Mutations in a minibinder against a SnoaL-like domain-containing protein

The site on this SnoaL-like domain-containing protein from Pseudomonadota posed a mixed chemical problem. Aromatic and aliphatic side chains lay among amides, hydroxyls and backbone groups, so a binder had to cover nonpolar surface without leaving polar atoms buried and unpaired.

Target sequence: MFKAKHVKPDAIKLSALAGAIALATAITGPTPAYPSPEAQLQMLVDREEIGQVIVNYGLAFDMQDWVLHRSVFTDEIEMDFSASIGDGLVTMQADDWVSAVQPFFANLEGTQHIAMPLIIEIDGDEAYVRSLLNASHHLPNTCGGAVQTMVGYYDNWLVRTEHGWKIRKMIQHITWNEGNWYVFEKAAGISQ

Starting binder, 63 residues: MPIDINKMTAEEFKELLKELMSEGKELKAKSKSENSEKARKAAGAIFVFAFFMYGTYQANERR

Computed backbone of the complex, before any changes:
Amino acid sequence: MFKAKHVKPDAIKLSALAGAIALATAITGPTPAYPSPEAQLQMLVDREEIGQVIVNYGLAFDMQDWVLHRSVFTDEIEMDFSASIGDGLVTMQADDWVSAVQPFFANLEGTQHIAMPLIIEIDGDEAYVRSLLNASHHLPNTCGGAVQTMVGYYDNWLVRTEHGWKIRKMIQHITWNEGNWYVFEKAAGISQ
Amino acid sequence: MPIDINKMTAEEFKELLKELMSEGKELKAKSKSENSEKARKAAGAIFVFAFFMYGTYQANERR
């Protein structure tokens, strides 16, 4: 008969305690001040929530869910219209932004926004996010192909509110457009 | 004719953007003065289009 008889319990405890103390000392070391486990957990929760807010911005377009789209913003937002005719930064009510995008996107047959947060920087109750964007827009027409794809990235600035993280400022950077630009003209009701 | 954003000169772009913004502002004013939902939606669609067009123009200029 084979019994697992290894070491006396008291000897293991004393040896294990000494080893645990030495290991704990080595792990914590005298060098960097590590954030507490509570601070680390909060940072992970914040990153997850911020990432979801960024995803929800585009998902709302694809679902045509304007309650969800509104929910990602503070009441007042800045959007970058750095057009050659002005400053570019436009302060507006988020309700006005949602009201503007709703009819444009309602005229499209469908969209798919693929957003990927690549950089998330958190400083207390403020955050900055850079995310990739690939957004395809589908609208059959008589002037060419049915798809126009925007390729680029977003810069977003967020603030922590009593209702979670919200976007207060957004800059859209287009790298290129691919497909048929007329899709956007038709969705906007523009005849040129 | 469809707009060919890739062939547009800087001057043509500035003029088109100016016209779109002017039309959007007029429709926004009409939406308020006449309580017009149709004018409000049309203004919104034009501003969104101008927003996308501006981003594309900036990308082309960086080339």

All structures and outcomes were predictions, with no affinity measurements behind them. Each variant was made from, and compared with, the best design up to that point, called the parent sequence.

Variant 1. The mutations were F to V at position 51 and F to H at position 52, and their predicted effect on affinity was detrimental. Both replaced a large nonpolar ring in the binder's second helix, which may have cost useful packing surface. Neither parent nor variant could be placed reliably on the target, so no contacts supported that inference.

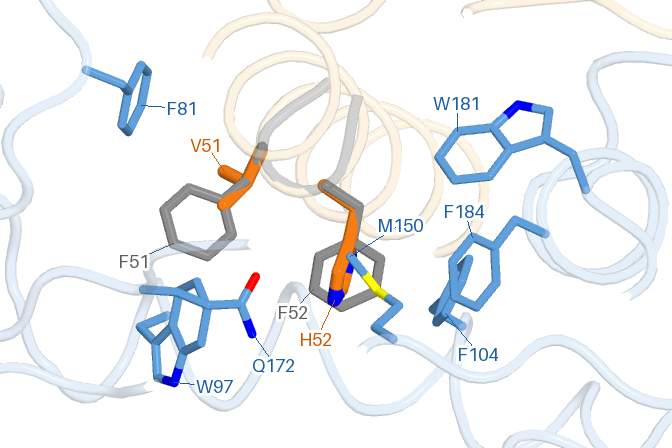
F to V at position 51 and F to H at position 52, with old side chains gray, new ones orange, and target residues including F81, W97 and F104 blue. Each close-up shows one of several predicted models, with close polar atoms joined by dashes; only those that persist from model to model count as bonds in the text.

Variant 2. Introducing V to F at position 48 was expected to make binding no different. The larger side chain in the second helix left the binding geometry as uncertain as before, and the starting sequence remained the parent.

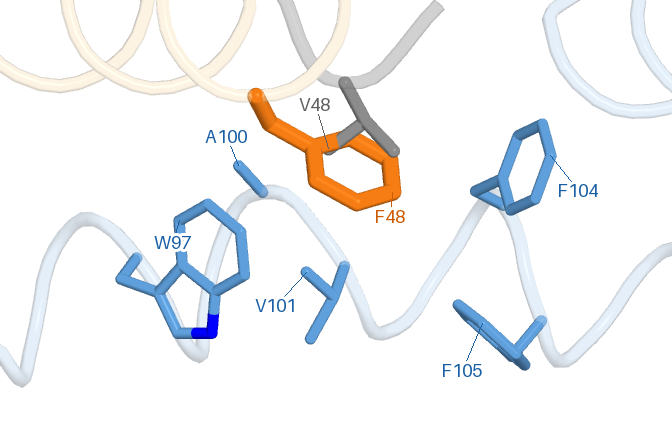
V to F at position 48, with target W97, V101 and F104.

Variant 3. With L to R at position 17, the binder was predicted to bind about as before. A charge replaced a nonpolar side chain in the first helix, but no dependable interface emerged, and the mutation was dropped.

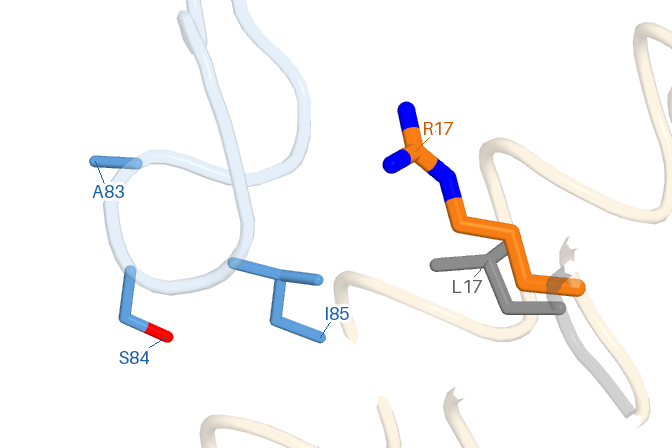
L to R at position 17, with target A83, S84 and I85.

Variant 4. For V to F at position 48, F to S at position 51 and Y to K at position 54, essentially no effect on affinity was expected. The second helix did acquire a defined placement. Binder F48 lay against target F81, V101, F104 and F105, binder S51 hydrogen-bonded to the backbone of target F81, and binder K54 grazed the target loop around I85. These plausible contacts brought no net advantage, and the parent sequence was kept.

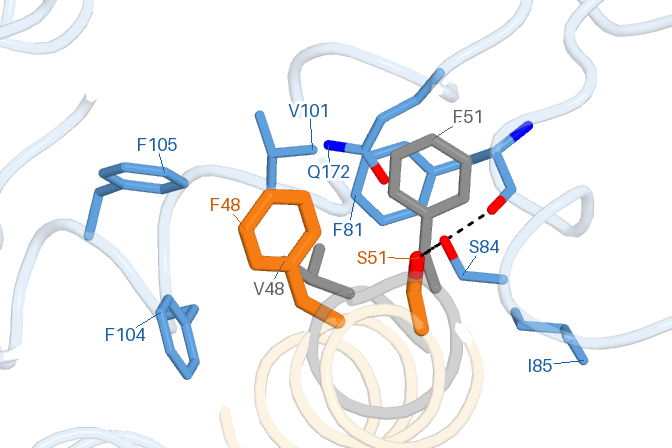
V to F at position 48 and F to S at position 51, with target F81, V101 and F104.

Variant 5. Introducing A to E at position 42 was predicted to make binding far tighter. The binder now had a well-defined pose, yet E42, in the second helix, made no persistent contact with the target. The benefit was presumably indirect, perhaps through charge pairing with nearby binder lysines and arginine. This variant became the parent sequence.

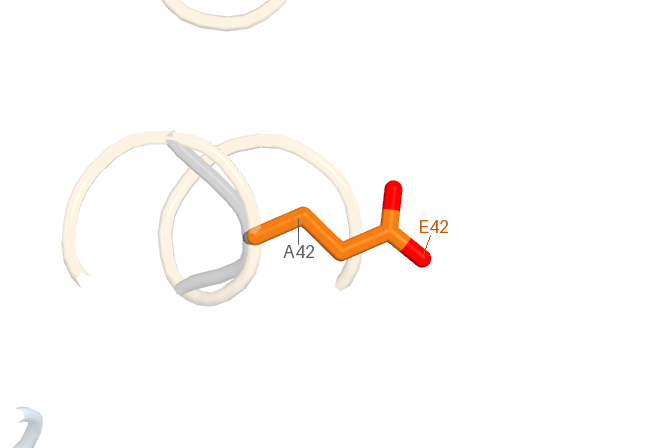
A to E at position 42, with the earlier binder superimposed on the variant's pose.

Variant 6. With K to M at position 18, F to K at position 52 and Y to E at position 57, the binder was predicted to bind far less readily. In the parent, K18 rested on target I85 and Y57 on target S84, while F52 sat among target W97, V101, F105 and F184. The variant had no reliable placement. Putting a charge into that nonpolar cluster was a likely cause, although the mutations were not separated. None was retained.

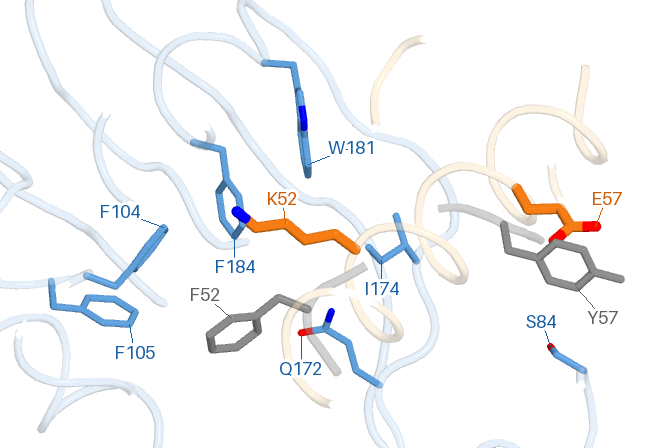
F to K at position 52 and Y to E at position 57, superimposed on the parent's pose, with target S84, F105 and F184.

Variant 7. For S to D at position 36 and V to F at position 48, the computed effect on affinity was strongly detrimental. Loop position 36 made no lasting target contact in either form. Binder F48 kept the valine's contacts with target W97, A100 and V101 and also reached F104 and F105. However, binder A50, F51 and F52 lost target F81, I171 and W97, respectively, suggesting that the ring disturbed the seating of the helix. The variant was discarded.

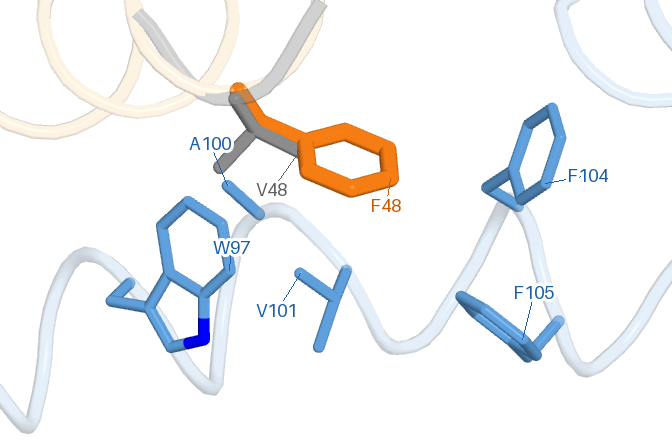
V to F at position 48, with target W97, A100, V101, F104 and F105.

Variant 8. Introducing K to G at position 18 and F to Q at position 47 was expected to weaken binding. Glycine gave up the lysine's contact with target I85. Binder F47 had packed against target V90 and M92, whereas glutamine only brushed target F81 and A100. The binder shifted, and its M21 left target F81, I85 and V90. Lost nonpolar packing or a glycine-destabilized first helix could have contributed, and neither mutation was kept.

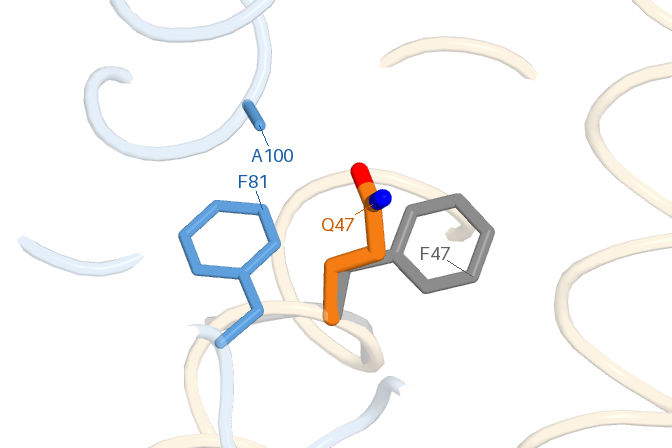
F to Q at position 47, with target F81 and A100 and the parent superimposed on the variant's pose.

Variant 9. With V to F at position 48 alone, now in the E42 background, the binder was predicted to bind far less readily. The ring added contact with target F104, but binder F51 again lost target I171, and binder F52 lost target W97 and V101. This mutation was thus harmful without D36, and was rejected. Its neutrality in variants 2 and 4 may have reflected a parent with no settled fit to disrupt.

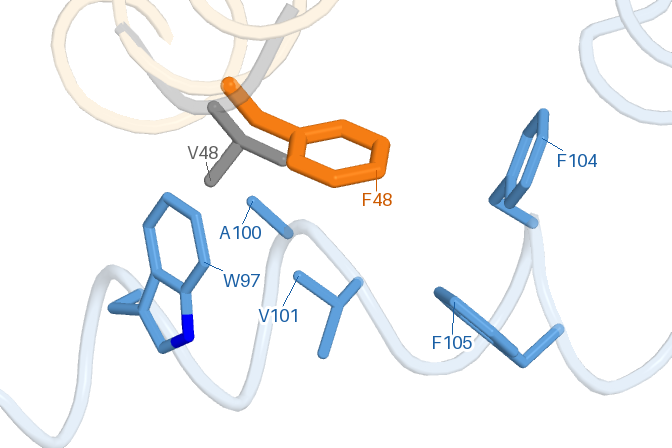
V to F at position 48, with target W97, A100, V101 and F104.

Variant 10. For Y to K at position 54, the modelled effect on affinity was detrimental. The tyrosine had packed against target F81, S84 and I171 and hydrogen-bonded to S84. Lysine contacted target F81 and S82 without that bond, and the binder moved, losing first-helix contacts. A flexible, charged chain apparently substituted poorly for a ring bearing a hydroxyl, and Y54 stayed.

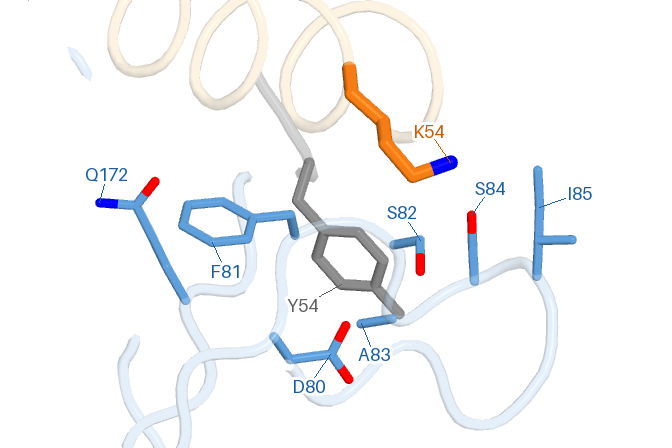
Y to K at position 54, with target F81, S82 and S84.

Variant 11. Introducing K to M at position 25, F to L at position 52 and R to K at position 62 was expected to make binding much weaker. Methionine removed the first helix's salt bridge to target D87 and a hydrogen bond to that residue's backbone. Binder L52 kept target F184 but exchanged W97, V101 and F105 for F104 and M150, and K62 lost the arginine's marginal contact with target I174 and T175. Both the lost charge pair and the repacking were plausible causes. The parent sequence was unchanged.

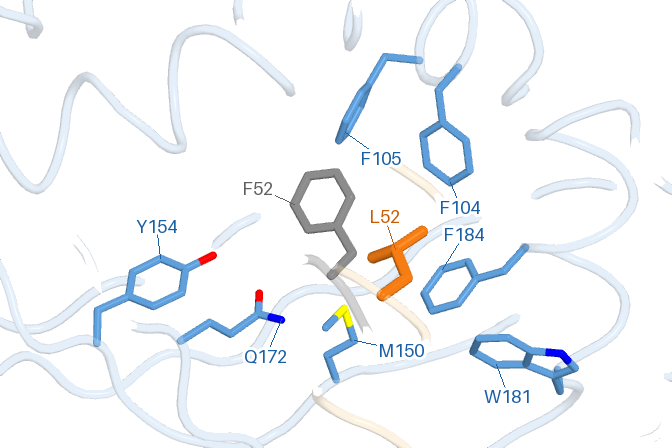
F to L at position 52, with target F104, M150 and F184.

Variant 12. With P to N at position 2 and G to Y at position 55, the binder was predicted to bind far less readily. Position 2, in the N-terminal loop, gave up only faint contacts. In the second helix, Y55 packed against target M150, Q172, I174 and F184 and formed new hydrogen bonds where glycine had scarcely made contact. Meanwhile, binder A50 lost target F81, and F51 lost target M170 and I171. The added bulk may have displaced its neighbors, and both mutations were dropped.

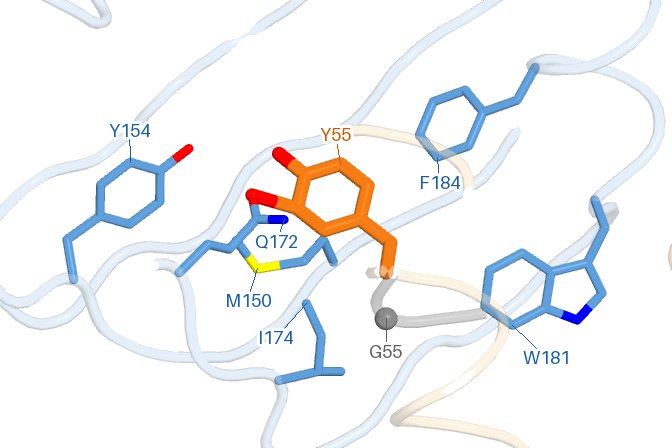
G to Y at position 55, with target M150, Q172 and I174 and the parent superimposed on the variant's pose.

Variant 13. For E to R at position 23, the predicted effect on affinity was detrimental. Neither side chain at this first-helix position engaged the target steadily, although binder Y54 lost its packing against target S84. The contacts did not explain how the charge reversal acted. E23 was retained.

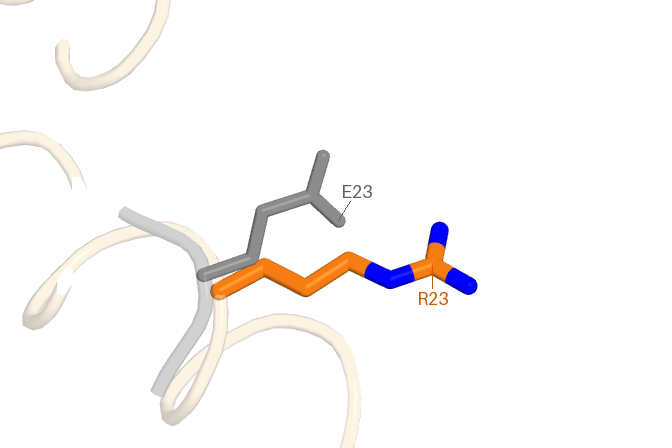
E to R at position 23 of the binder.

Variant 14. Introducing A to P at position 45 and F to R at position 51 was expected to make binding tighter. Binder A45 had only grazed target A100, whereas proline packed against target P103, F104 and A188. Binder F51 had occupied a largely nonpolar patch including target M79, F81, W97 and Y154; arginine kept F81 and W97 and formed a salt bridge with target D80. The pose changed, bringing the binder's N terminus against target Y182 and E185. Either mutation could have driven the gain, and both entered the parent sequence.

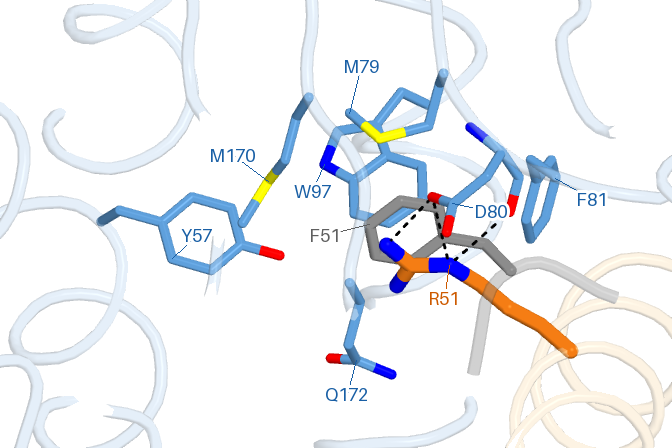
F to R at position 51, with target D80, F81 and W97.

Variant 15. With I to V at position 5, R to S at position 51 and F to Q at position 52, the binder was predicted to bind more readily. Loop residue V5 preserved the contact with target W181. Binder S51 gave up the salt bridge and lay against target F81 and I85. Binder Q52 lost the ring's packing with target F104 and M150 but kept F184 and hydrogen-bonded to S82, Q172 and N177. Binder A50 and Y54 also gained target I85. A neutral amide seemed well matched to these polar groups, although its contribution was not isolated. All three mutations were carried forward.

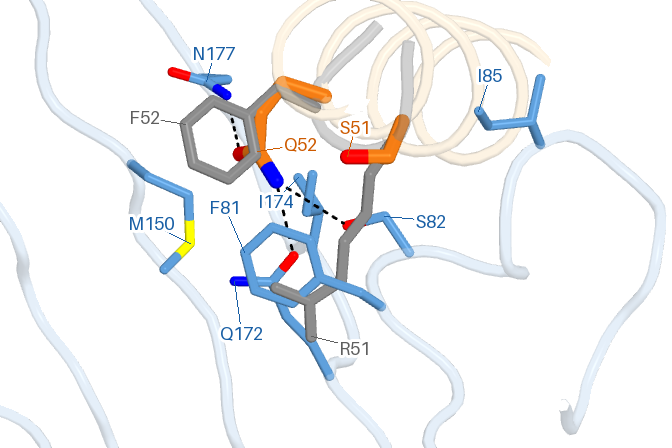
R to S at position 51 and F to Q at position 52, with target F81, S82, Q172 and N177.

Variant 16. For E to D at position 11, no appreciable effect on affinity was expected. The mutation preserved the charge at a first-helix position with no stable target contact, and it was not adopted.

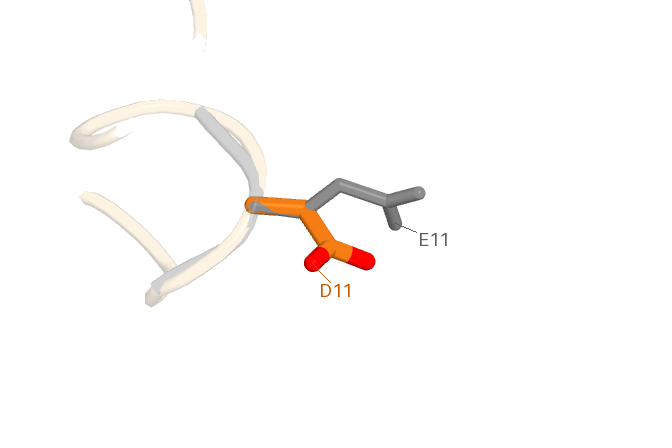
E to D at position 11 of the binder.

The best design overall was variant 15, with a confidently modelled interface and far better predicted binding than the start. It carried I to V at position 5, A to E at position 42, A to P at position 45, F to S at position 51 and F to Q at position 52.

Final sequence: MPIDVNKMTAEEFKELLKELMSEGKELKAKSKSENSEKARKEAGPIFVFASQMYGTYQANERR

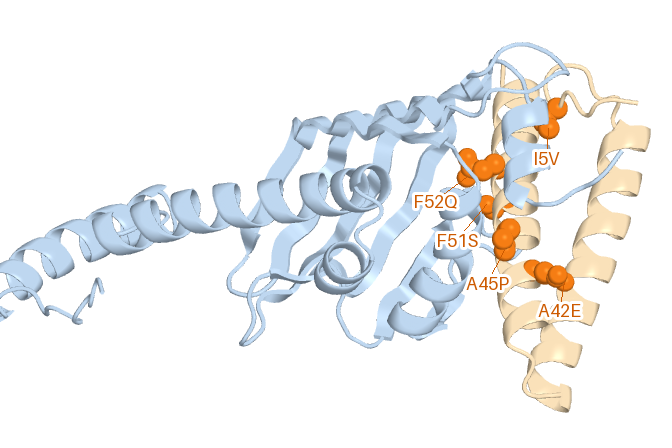
The final complex, with the target pale blue, the binder pale orange and side chains differing from the start as orange spheres.

The predictions favored an interface carried mainly by the binder's second helix, with nonpolar side chains sized to their sites. Proline at 45 fitted against target P103, F104 and A188, and a compact valine at 48 against target V101 and F104. Phenylalanine at 49, never varied, covered target W181, F184, A188 and I190. Aromatic residues at 47 and 54 and a small serine at 51 gathered around target I85. For the target's polar groups, the favored partners were neutral hydrogen-bonding side chains: glutamine at 52 for S82, Q172 and N177, and threonine at 56 for N177. Binder I3, V5 and N6 extended the interface to target E185, W181 and N177, and glutamates at 23 and 42 were preferred despite lacking steady target contacts.

Once the binder had a defined pose, the predictions disfavored phenylalanine at 48, lysine at 54 and arginine at 23. With less certainty, because the mutations came in combination, they also argued against bulk at 55, glutamine at 47, removal of the lysines at 18 and 25, and histidine, lysine or leucine at 52. Larger side chains that gained contacts of their own while unseating their neighbors on the second helix accompanied weaker predicted binding.